# Fitting a minibinder helix to a SURF1-like protein

A tryptophan sits in a loop of the SURF1-like protein from Streptomyces, offering a broad aromatic face to a binding partner. It marked one side of the target site for this series of variants of a 75-residue minibinder.

Target sequence: MSETFWVALGSISTTLAFGFVAWQAYLTRQTLQVSQLMNADAIRGRLDSQAPVVTLKLTPPPWEPQAWTPAGMPCSTWPTGHTWHFPADEDGANRLVLQQVLVLENLSDRRVQARFDGDLVVADENRRPTAAGVILIEPGETSREVYLQKDFTIKELSENFTAKQAGRELPHKVLGTVTVEDDRDNGITDRWDLVLTGYPVEPVPDRDGLWMIAPWHLTEGSGLRTLEFSLLPTRQRIHWI

Starting binder: MTLVEYFRQVMGKTDDQLYRAVFGYEMSKAKQVQKMQKDGASPEEIEAYERAFDEKYPGLDEFTDEYLARKRAEQ

A model of the two together, with the target as the first chain:
Amino acid sequence: MSETFWVALGSISTTLAFGFVAWQAYLTRQTLQVSQLMNADAIRGRLDSQAPVVTLKLTPPPWEPQAWTPAGMPCSTWPTGHTWHFPADEDGANRLVLQQVLVLENLSDRRVQARFDGDLVVADENRRPTAAGVILIEPGETSREVYLQKDFTIKELSENFTAKQAGRELPHKVLGTVTVEDDRDNGITDRWDLVLTGYPVEPVPDRDGLWMIAPWHLTEGSGLRTLEFSLLPTRQRIHWI
Amino acid sequence: MTLVEYFRQVMGKTDDQLYRAVFGYEMSKAKQVQKMQKDGASPEEIEAYERAFDEKYPGLDEFTDEYLARKRAEQ
Repeated sequence: MSETFWVALGSISTTLAFGFVAWQAYLTRQTLQVSQLMNADAIRGRLDSQAPVVTLKLTPPPWEPQAWTPAGMPCSTWPTGHTWHFPADEDGANRLVLQQVLVLENLSDRRVQARFDGDLVVADENRRPTAAGVILIEPGETSREVYLQKDFTIKELSENFTAKQAGRELPHKVLGTVTVEDDRDNGITDRWDLVLTGYPVEPVPDRDGLWMIAPWHLTEGSGLRTLEFSLLPTRQRIHWI
Repeated sequence: MTLVEYFRQVMGKTDDQLYRAVFGYEMSKAKQVQKMQKDGASPEEIEAYERAFDEKYPGLDEFTDEYLARKRAEQ
């Protein structure tokens, strides 16, 4: 009786068993993937109906527009009445701060997380600026103040004026992004893209090459007419299956 | 003499003017820390910057606390 025959038979049987197991594992994996996709779709449908409702509101800035030193430290309000002659005054001039203040109102019944990116600074409950990039907002509450702000040279703002007069997009802007999601991680993200810009400086009439701060507080309100703010909301849905 | 004492005593700033200036200094600090975080600065580097800032401009937090407490009491 050949030992080779029994070894060969055992080897063939073992090979077929592995093949059958591999085929079963493949089918099980395929079925599981379909089940996971169907479950994820049903869960997403329920979570979408419960997505947070958060609104972004603008609030008036609490102070007159500020100016900073070239080193980025506060020094005064905007120096109305001063003039600049370019290129001689291109460097070393004080910088004007463009600022818009906003809050988020959580109208949902769930806590939400708000993330801030770009030229956004979150204040604490005592209106102190912080370096925080993320906050939590309880249901029915309004967030702490958020400052969309950046300082610009007079030269940069003169370039904004020139672009405005030419009907072109203003090149110097404050940019921010606010991203909101609830704490259930439902894969839905609400996003606001924020743009603040303006042309608060203008040429002195009949004086070649001289620039001044527009008389914004004297002619049509607090100078807000030379500031332009836009807000673009979007909702993104992330599918991670 | 602290920055707050200098502004009040030497430059004659009112409490409201001083509060606006202090807020501006804290804003500049916050923006610099945000920039350092984005640039990948270590926690030690950030703490060193914050310590140096507070040594250069002592008393800002204390002033802000006192100012806000006084304003609430006046309501």

That tryptophan was the target's W63. The binder's second helix ran from there across target P129 and V121 to A131, while its fourth helix met target R128 and N126. Each variant was built on the best design so far, the current lead, and compared with it. All structures and outcomes here were computed, and none was confirmed by experiment.

## Along the second helix

Q37->R was predicted to be neutral for binding. The binder's glutamine had only grazed target A131, and the longer arginine reached its backbone with a hydrogen bond. A bond at the rim competes with water, which may explain the lack of benefit. The starting design remained the current lead.

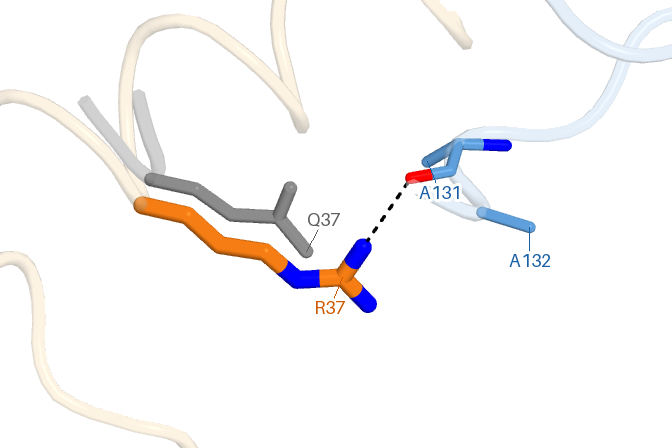
Q37->R near target A131 and A132, with the old side chain gray, the new one orange and target residues blue. The close-ups each come from a single predicted structure, whose polar contacts are dashed; the text goes by what most predictions agree on, which may be fewer bonds.

The prediction for F23->V/Q37->K was reduced affinity. Binder F23 had rested against target W63, P129 and Y147, but valine reached only P129, and binder Y19 also lost W63. Lysine at 37 merely brushed target A131, as glutamine had. The missing ring seems the likelier cause, although neither mutation was tried alone. Both were dropped.

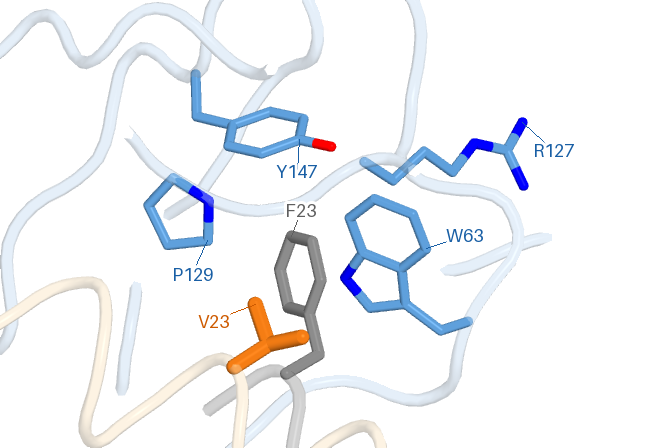
F23->V with target W63, R127, P129 and Y147.

When the binder was changed by K31->N, a large impairment of predicted binding followed. The lysine had lain along target V121 and hydrogen-bonded to the backbone of Q149. Asparagine is shorter and uncharged, so it may have been unable to do either. The variant could not be placed reliably on the target, and lysine stayed.

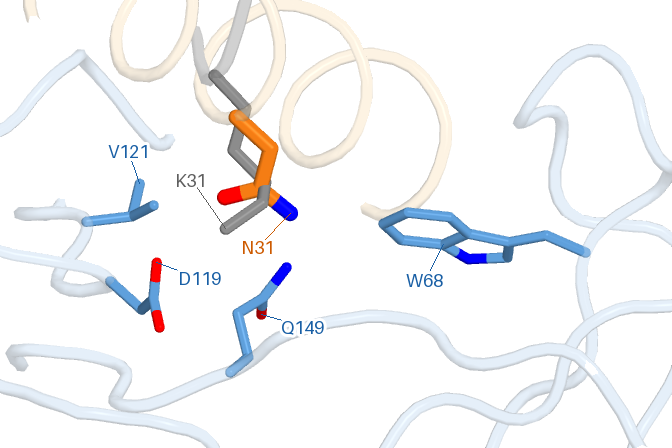
K31->N with target W68, D119, V121 and Q149.

F23->W was expected to leave the binder holding the target more tightly. Tryptophan kept the contacts with target W63, P129 and Y147 and added a hydrogen bond to the backbone of R127, while binder K31 settled against target Q149. An indole offers both a wide ring surface and an NH donor, which plausibly suited this mostly nonpolar patch. This variant became the current lead.

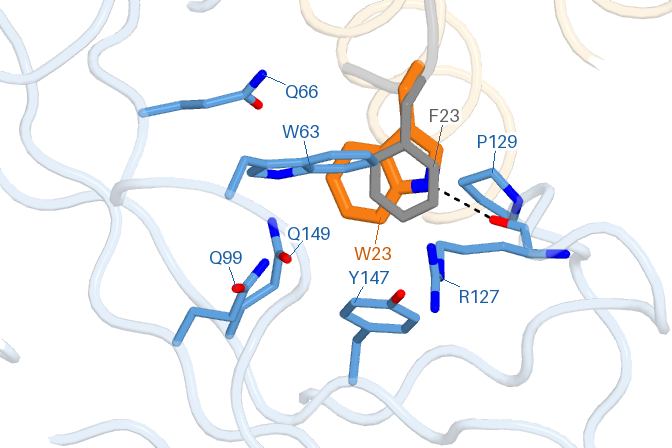
F23->W among target W63, R127, P129, Y147 and Q149.

## Around target V121 and Q149

In modelled binding, the M27->A variant was impaired. Methionine, in the middle of helix 2, had spanned target V121, P129, Y147 and Q149, whereas alanine touched only P129. Binder K31 also let go of target Q149. New contacts elsewhere, including binder F7 with target M73 and binder A21 with target P74, apparently did not compensate, and the variant was set aside.

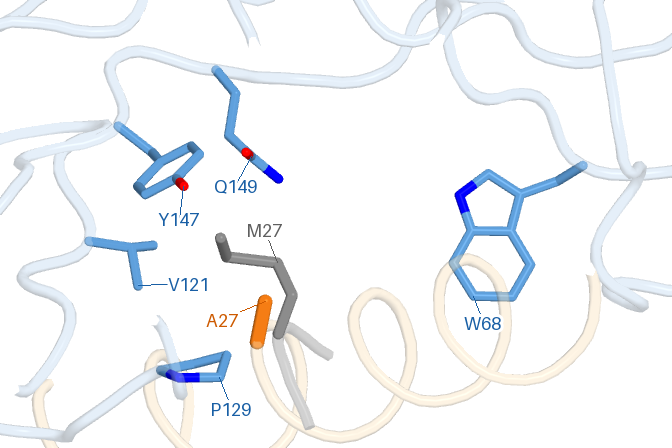
M27->A with target W68, V121, P129, Y147 and Q149.

The computed call for K31->E was a large loss of binding. Lysine had leaned on target V121 and Q149 and donated a hydrogen bond to the latter's backbone. Glutamate reverses the charge and cannot donate that bond, a possible explanation, though no dependable bound structure emerged to support it. The current lead kept K31.

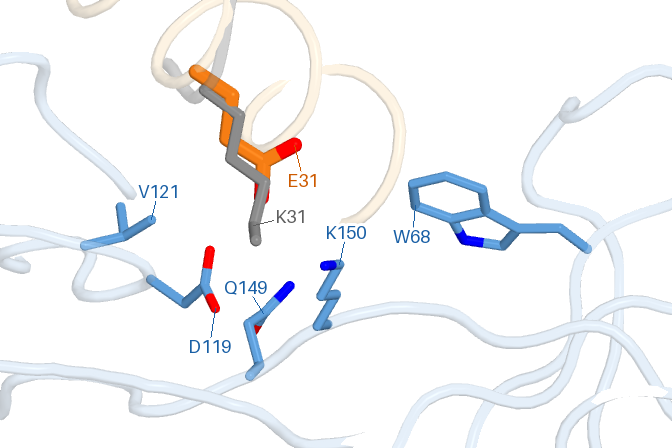
K31->E with target D119, V121, Q149 and K150.

M27->S was strongly unfavorable for predicted binding. Serine retained target P129 and hydrogen-bonded to Q149, but gave up methionine's contacts with V121 and Y147. Binder K31 again came away from target Q149, and binder Y25 from target M73. A small polar group was probably a poor match for this largely hydrophobic surface, and it was not kept.

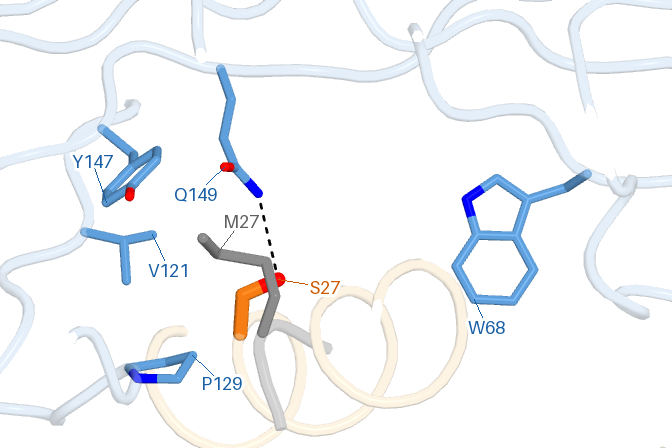
M27->S with target V121, P129, Y147 and Q149.

Q34->F came out as sharply reducing predicted affinity. Farther along helix 2, the glutamine had touched target A131 and hydrogen-bonded to the backbone of L120. The phenylalanine variant found no trustworthy position on the target and was discarded. Its rigid ring may have been too bulky so close to the target's backbone.

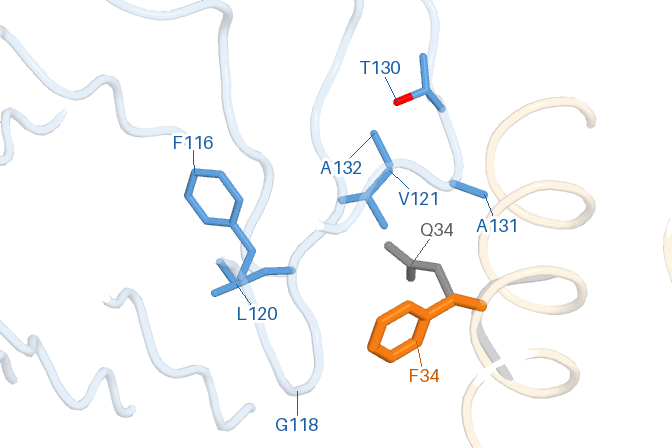
Q34->F laid onto the earlier design's pose, near target G118, L120, A131 and A132.

## The center and its flanking loops

The binder next received A21->I/M27->A, and predicted binding was enhanced. Early in helix 2, alanine 21 had only skimmed target Q66 and P74, while isoleucine sat against P74 and C75. Binder A27 again touched only target P129, and binder K31 switched from the backbone of target Q149 to those of G118 and L120. Binder F7 also gained target C75.

Because M27->A alone had hurt the same lead, the isoleucine appears to have made the difference, perhaps by covering more nonpolar surface. It was never tried with methionine still at 27. Both mutations entered the current lead.

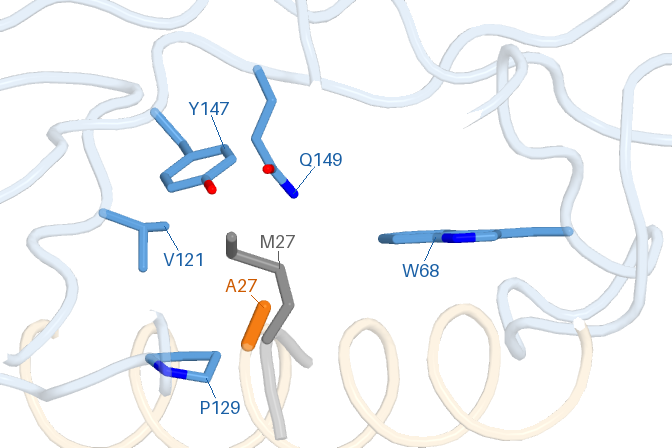
M27->A with target W68, V121, P129, Y147 and Q149.

By prediction, E26->S/K31->Q left the binder attached less tightly. Serine at 26 kept target P129 but lost glutamate's salt bridge to R128, and binder D61 lost its own bridge to that arginine. Glutamine at 31 touched target V121 without lysine's bonds to the G118 and L120 backbones. Either mutation could have been responsible, and neither was carried forward.

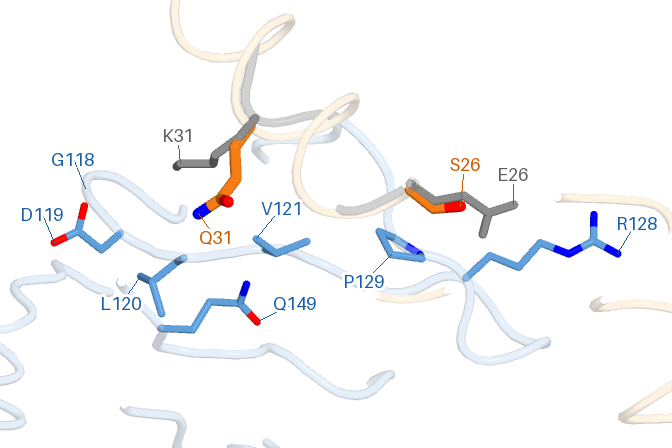
E26->S/K31->Q with target G118, L120, V121, R128 and P129.

As for computed binding, the Q34->M variant was essentially unchanged. Methionine preserved the contact with target A131 but lost the hydrogen bond to the A132 backbone. Binder K31 meanwhile traded its backbone bonds for a salt bridge with target D119. Given the earlier phenylalanine result, a slim, flexible chain may matter more at 34 than a hydrogen bond. Glutamine stayed.

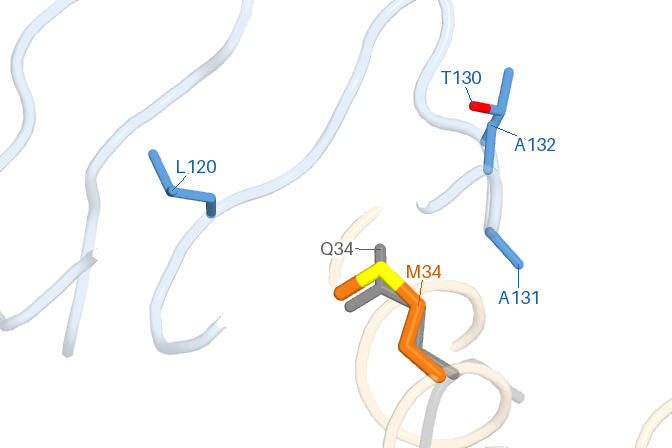
Q34->M with target L120, T130, A131 and A132.

## The edges of the interface

For R20->P, the predicted binding call was a gain. Arginine had lain against target W63 and formed a salt bridge with E64. Proline gave up the bridge and nestled against W63 and Q66, while binder Q34 gained a bond to the backbone of target A131. Proline often disrupts helices, but it can be tolerated toward their start, and its ring may have suited the tryptophan face. This became the current lead.

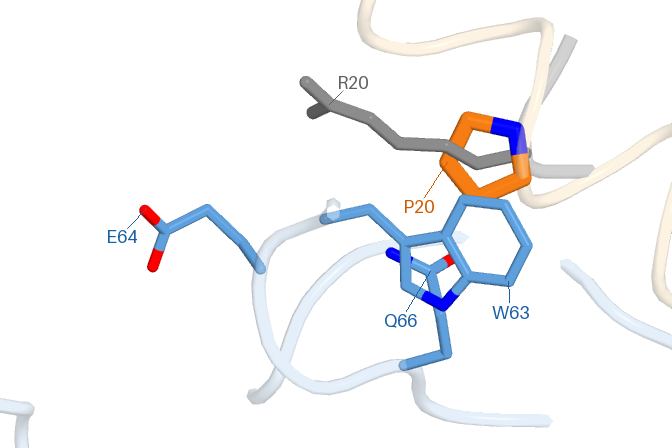
R20->P with target W63, E64 and Q66.

Y25->V was neutral for modelled binding. The binder's tyrosine had covered target M73 and P74, and valine retained only P74. Binder Q34 also lost its bond to target A131. A large ring seemed dispensable on this flank, but the current lead stayed as it was.

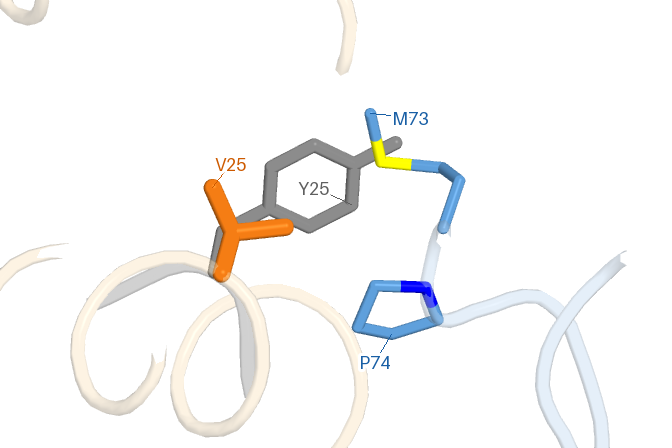
Y25->V with target M73 and P74.

K38->L was computed to be affinity-neutral. Late in helix 2, the lysine had formed a salt bridge with target D117, whereas leucine made no lasting contact. That peripheral bridge was probably worth little, as is common for charges exposed to water. The mutation was not adopted.

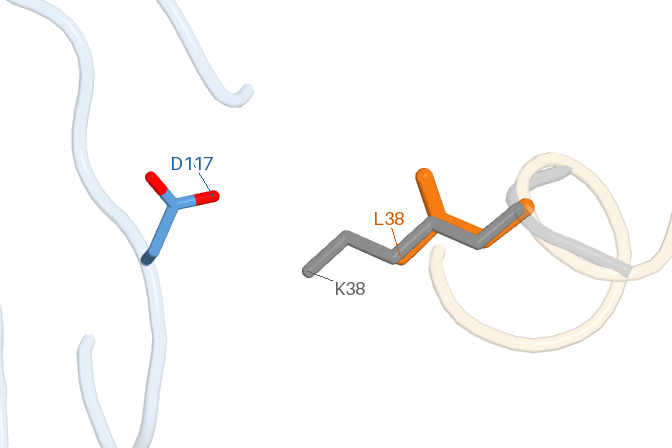
K38->L near target D117.

## Around target P129

Changing the binder by W23->H brought a severe impairment in predicted binding. Histidine still met target P129 and Y147, but lost W63, Q149 and the bond to the R127 backbone. Binder P20 also slipped off target W63, and binder K31 lost its bond to target L120. The smaller, more polar ring apparently could not span the patch, so tryptophan stayed.

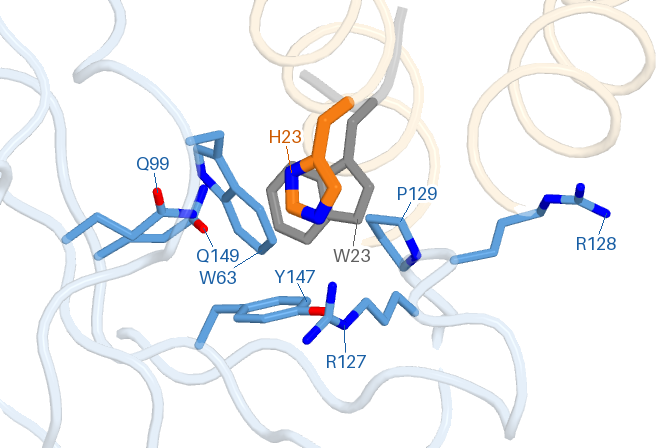
W23->H among target W63, R127, P129, Y147 and Q149.

Y19->R/A27->Y was expected to leave the binder holding on about as tightly. At 19, tyrosine's contact with target W63 gave way to an arginine hydrogen bond to the N126 backbone. At 27, tyrosine reached beyond target P129 to W68, V121 and Q149, bonding to the Q149 backbone, while binder K31 and Q34 lost some earlier bonds. Gains and losses may have cancelled, and the pair was not kept.

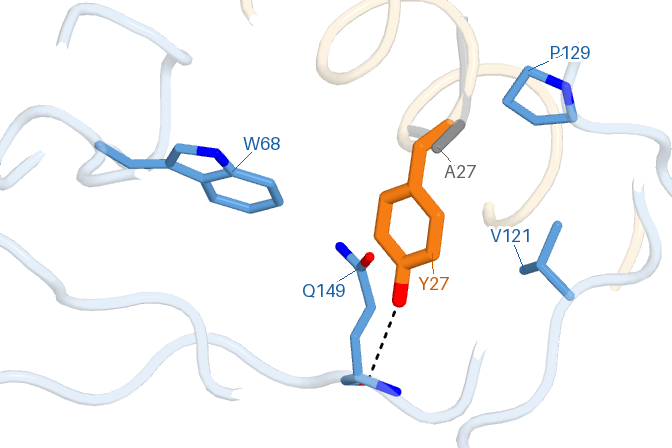
A27->Y with target W68, V121, P129 and Q149.

The computed verdict on S28->T/A30->V was no change in binding. Threonine, like serine, made only glancing contact with target W68. Valine kept alanine's contacts with target P129 and T130 and added A131. The contacts do not explain why that brought no benefit, and the current lead stood.

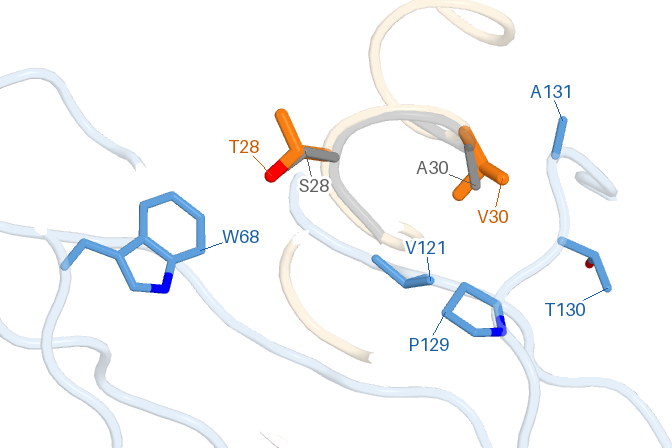
S28->T/A30->V with target W68, P129, T130 and A131.

## The whole interface

The best design carried R20->P/A21->I/F23->W/M27->A. It was predicted to bind far better than the start, with a confidently modelled interface.

Final binder: MTLVEYFRQVMGKTDDQLYPIVWGYEASKAKQVQKMQKDGASPEEIEAYERAFDEKYPGLDEFTDEYLARKRAEQ

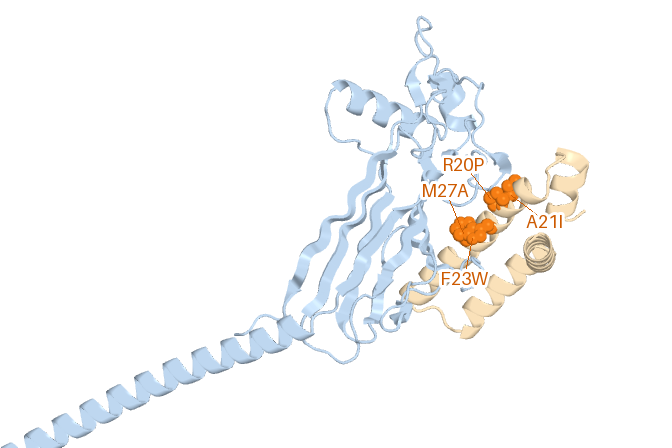
The final complex, with the target pale blue, the binder pale orange and side chains that differ from the start as orange spheres.

For this target, the predictions favored a large aromatic at binder position 23, preferably tryptophan, spanning target W63, P129 and Y147 and bonding to the R127 backbone. They also favored lysine at 31, long enough to cross target V121 and donate hydrogen bonds to the nearby backbone. Nonpolar side chains suited the early part of the helix, with proline at 20 against target W63 and isoleucine at 21 against target P74 and C75. Position 34 did best with a flexible chain, either glutamine or methionine. Binder E26, D61 and D65 paired with target R128, though their separate contributions were not tested.

Position 27 depended on context: methionine beat alanine in a direct swap, yet alanine served alongside I21. The predictions argued against serine at 27, smaller side chains at 23, shorter neutral or acidic ones at 31, and phenylalanine at 34. They were largely indifferent to the changes tried at binder positions 25, 28, 30 and 38, and to arginine at 37, so an added contact was not by itself a reason to expect tighter binding.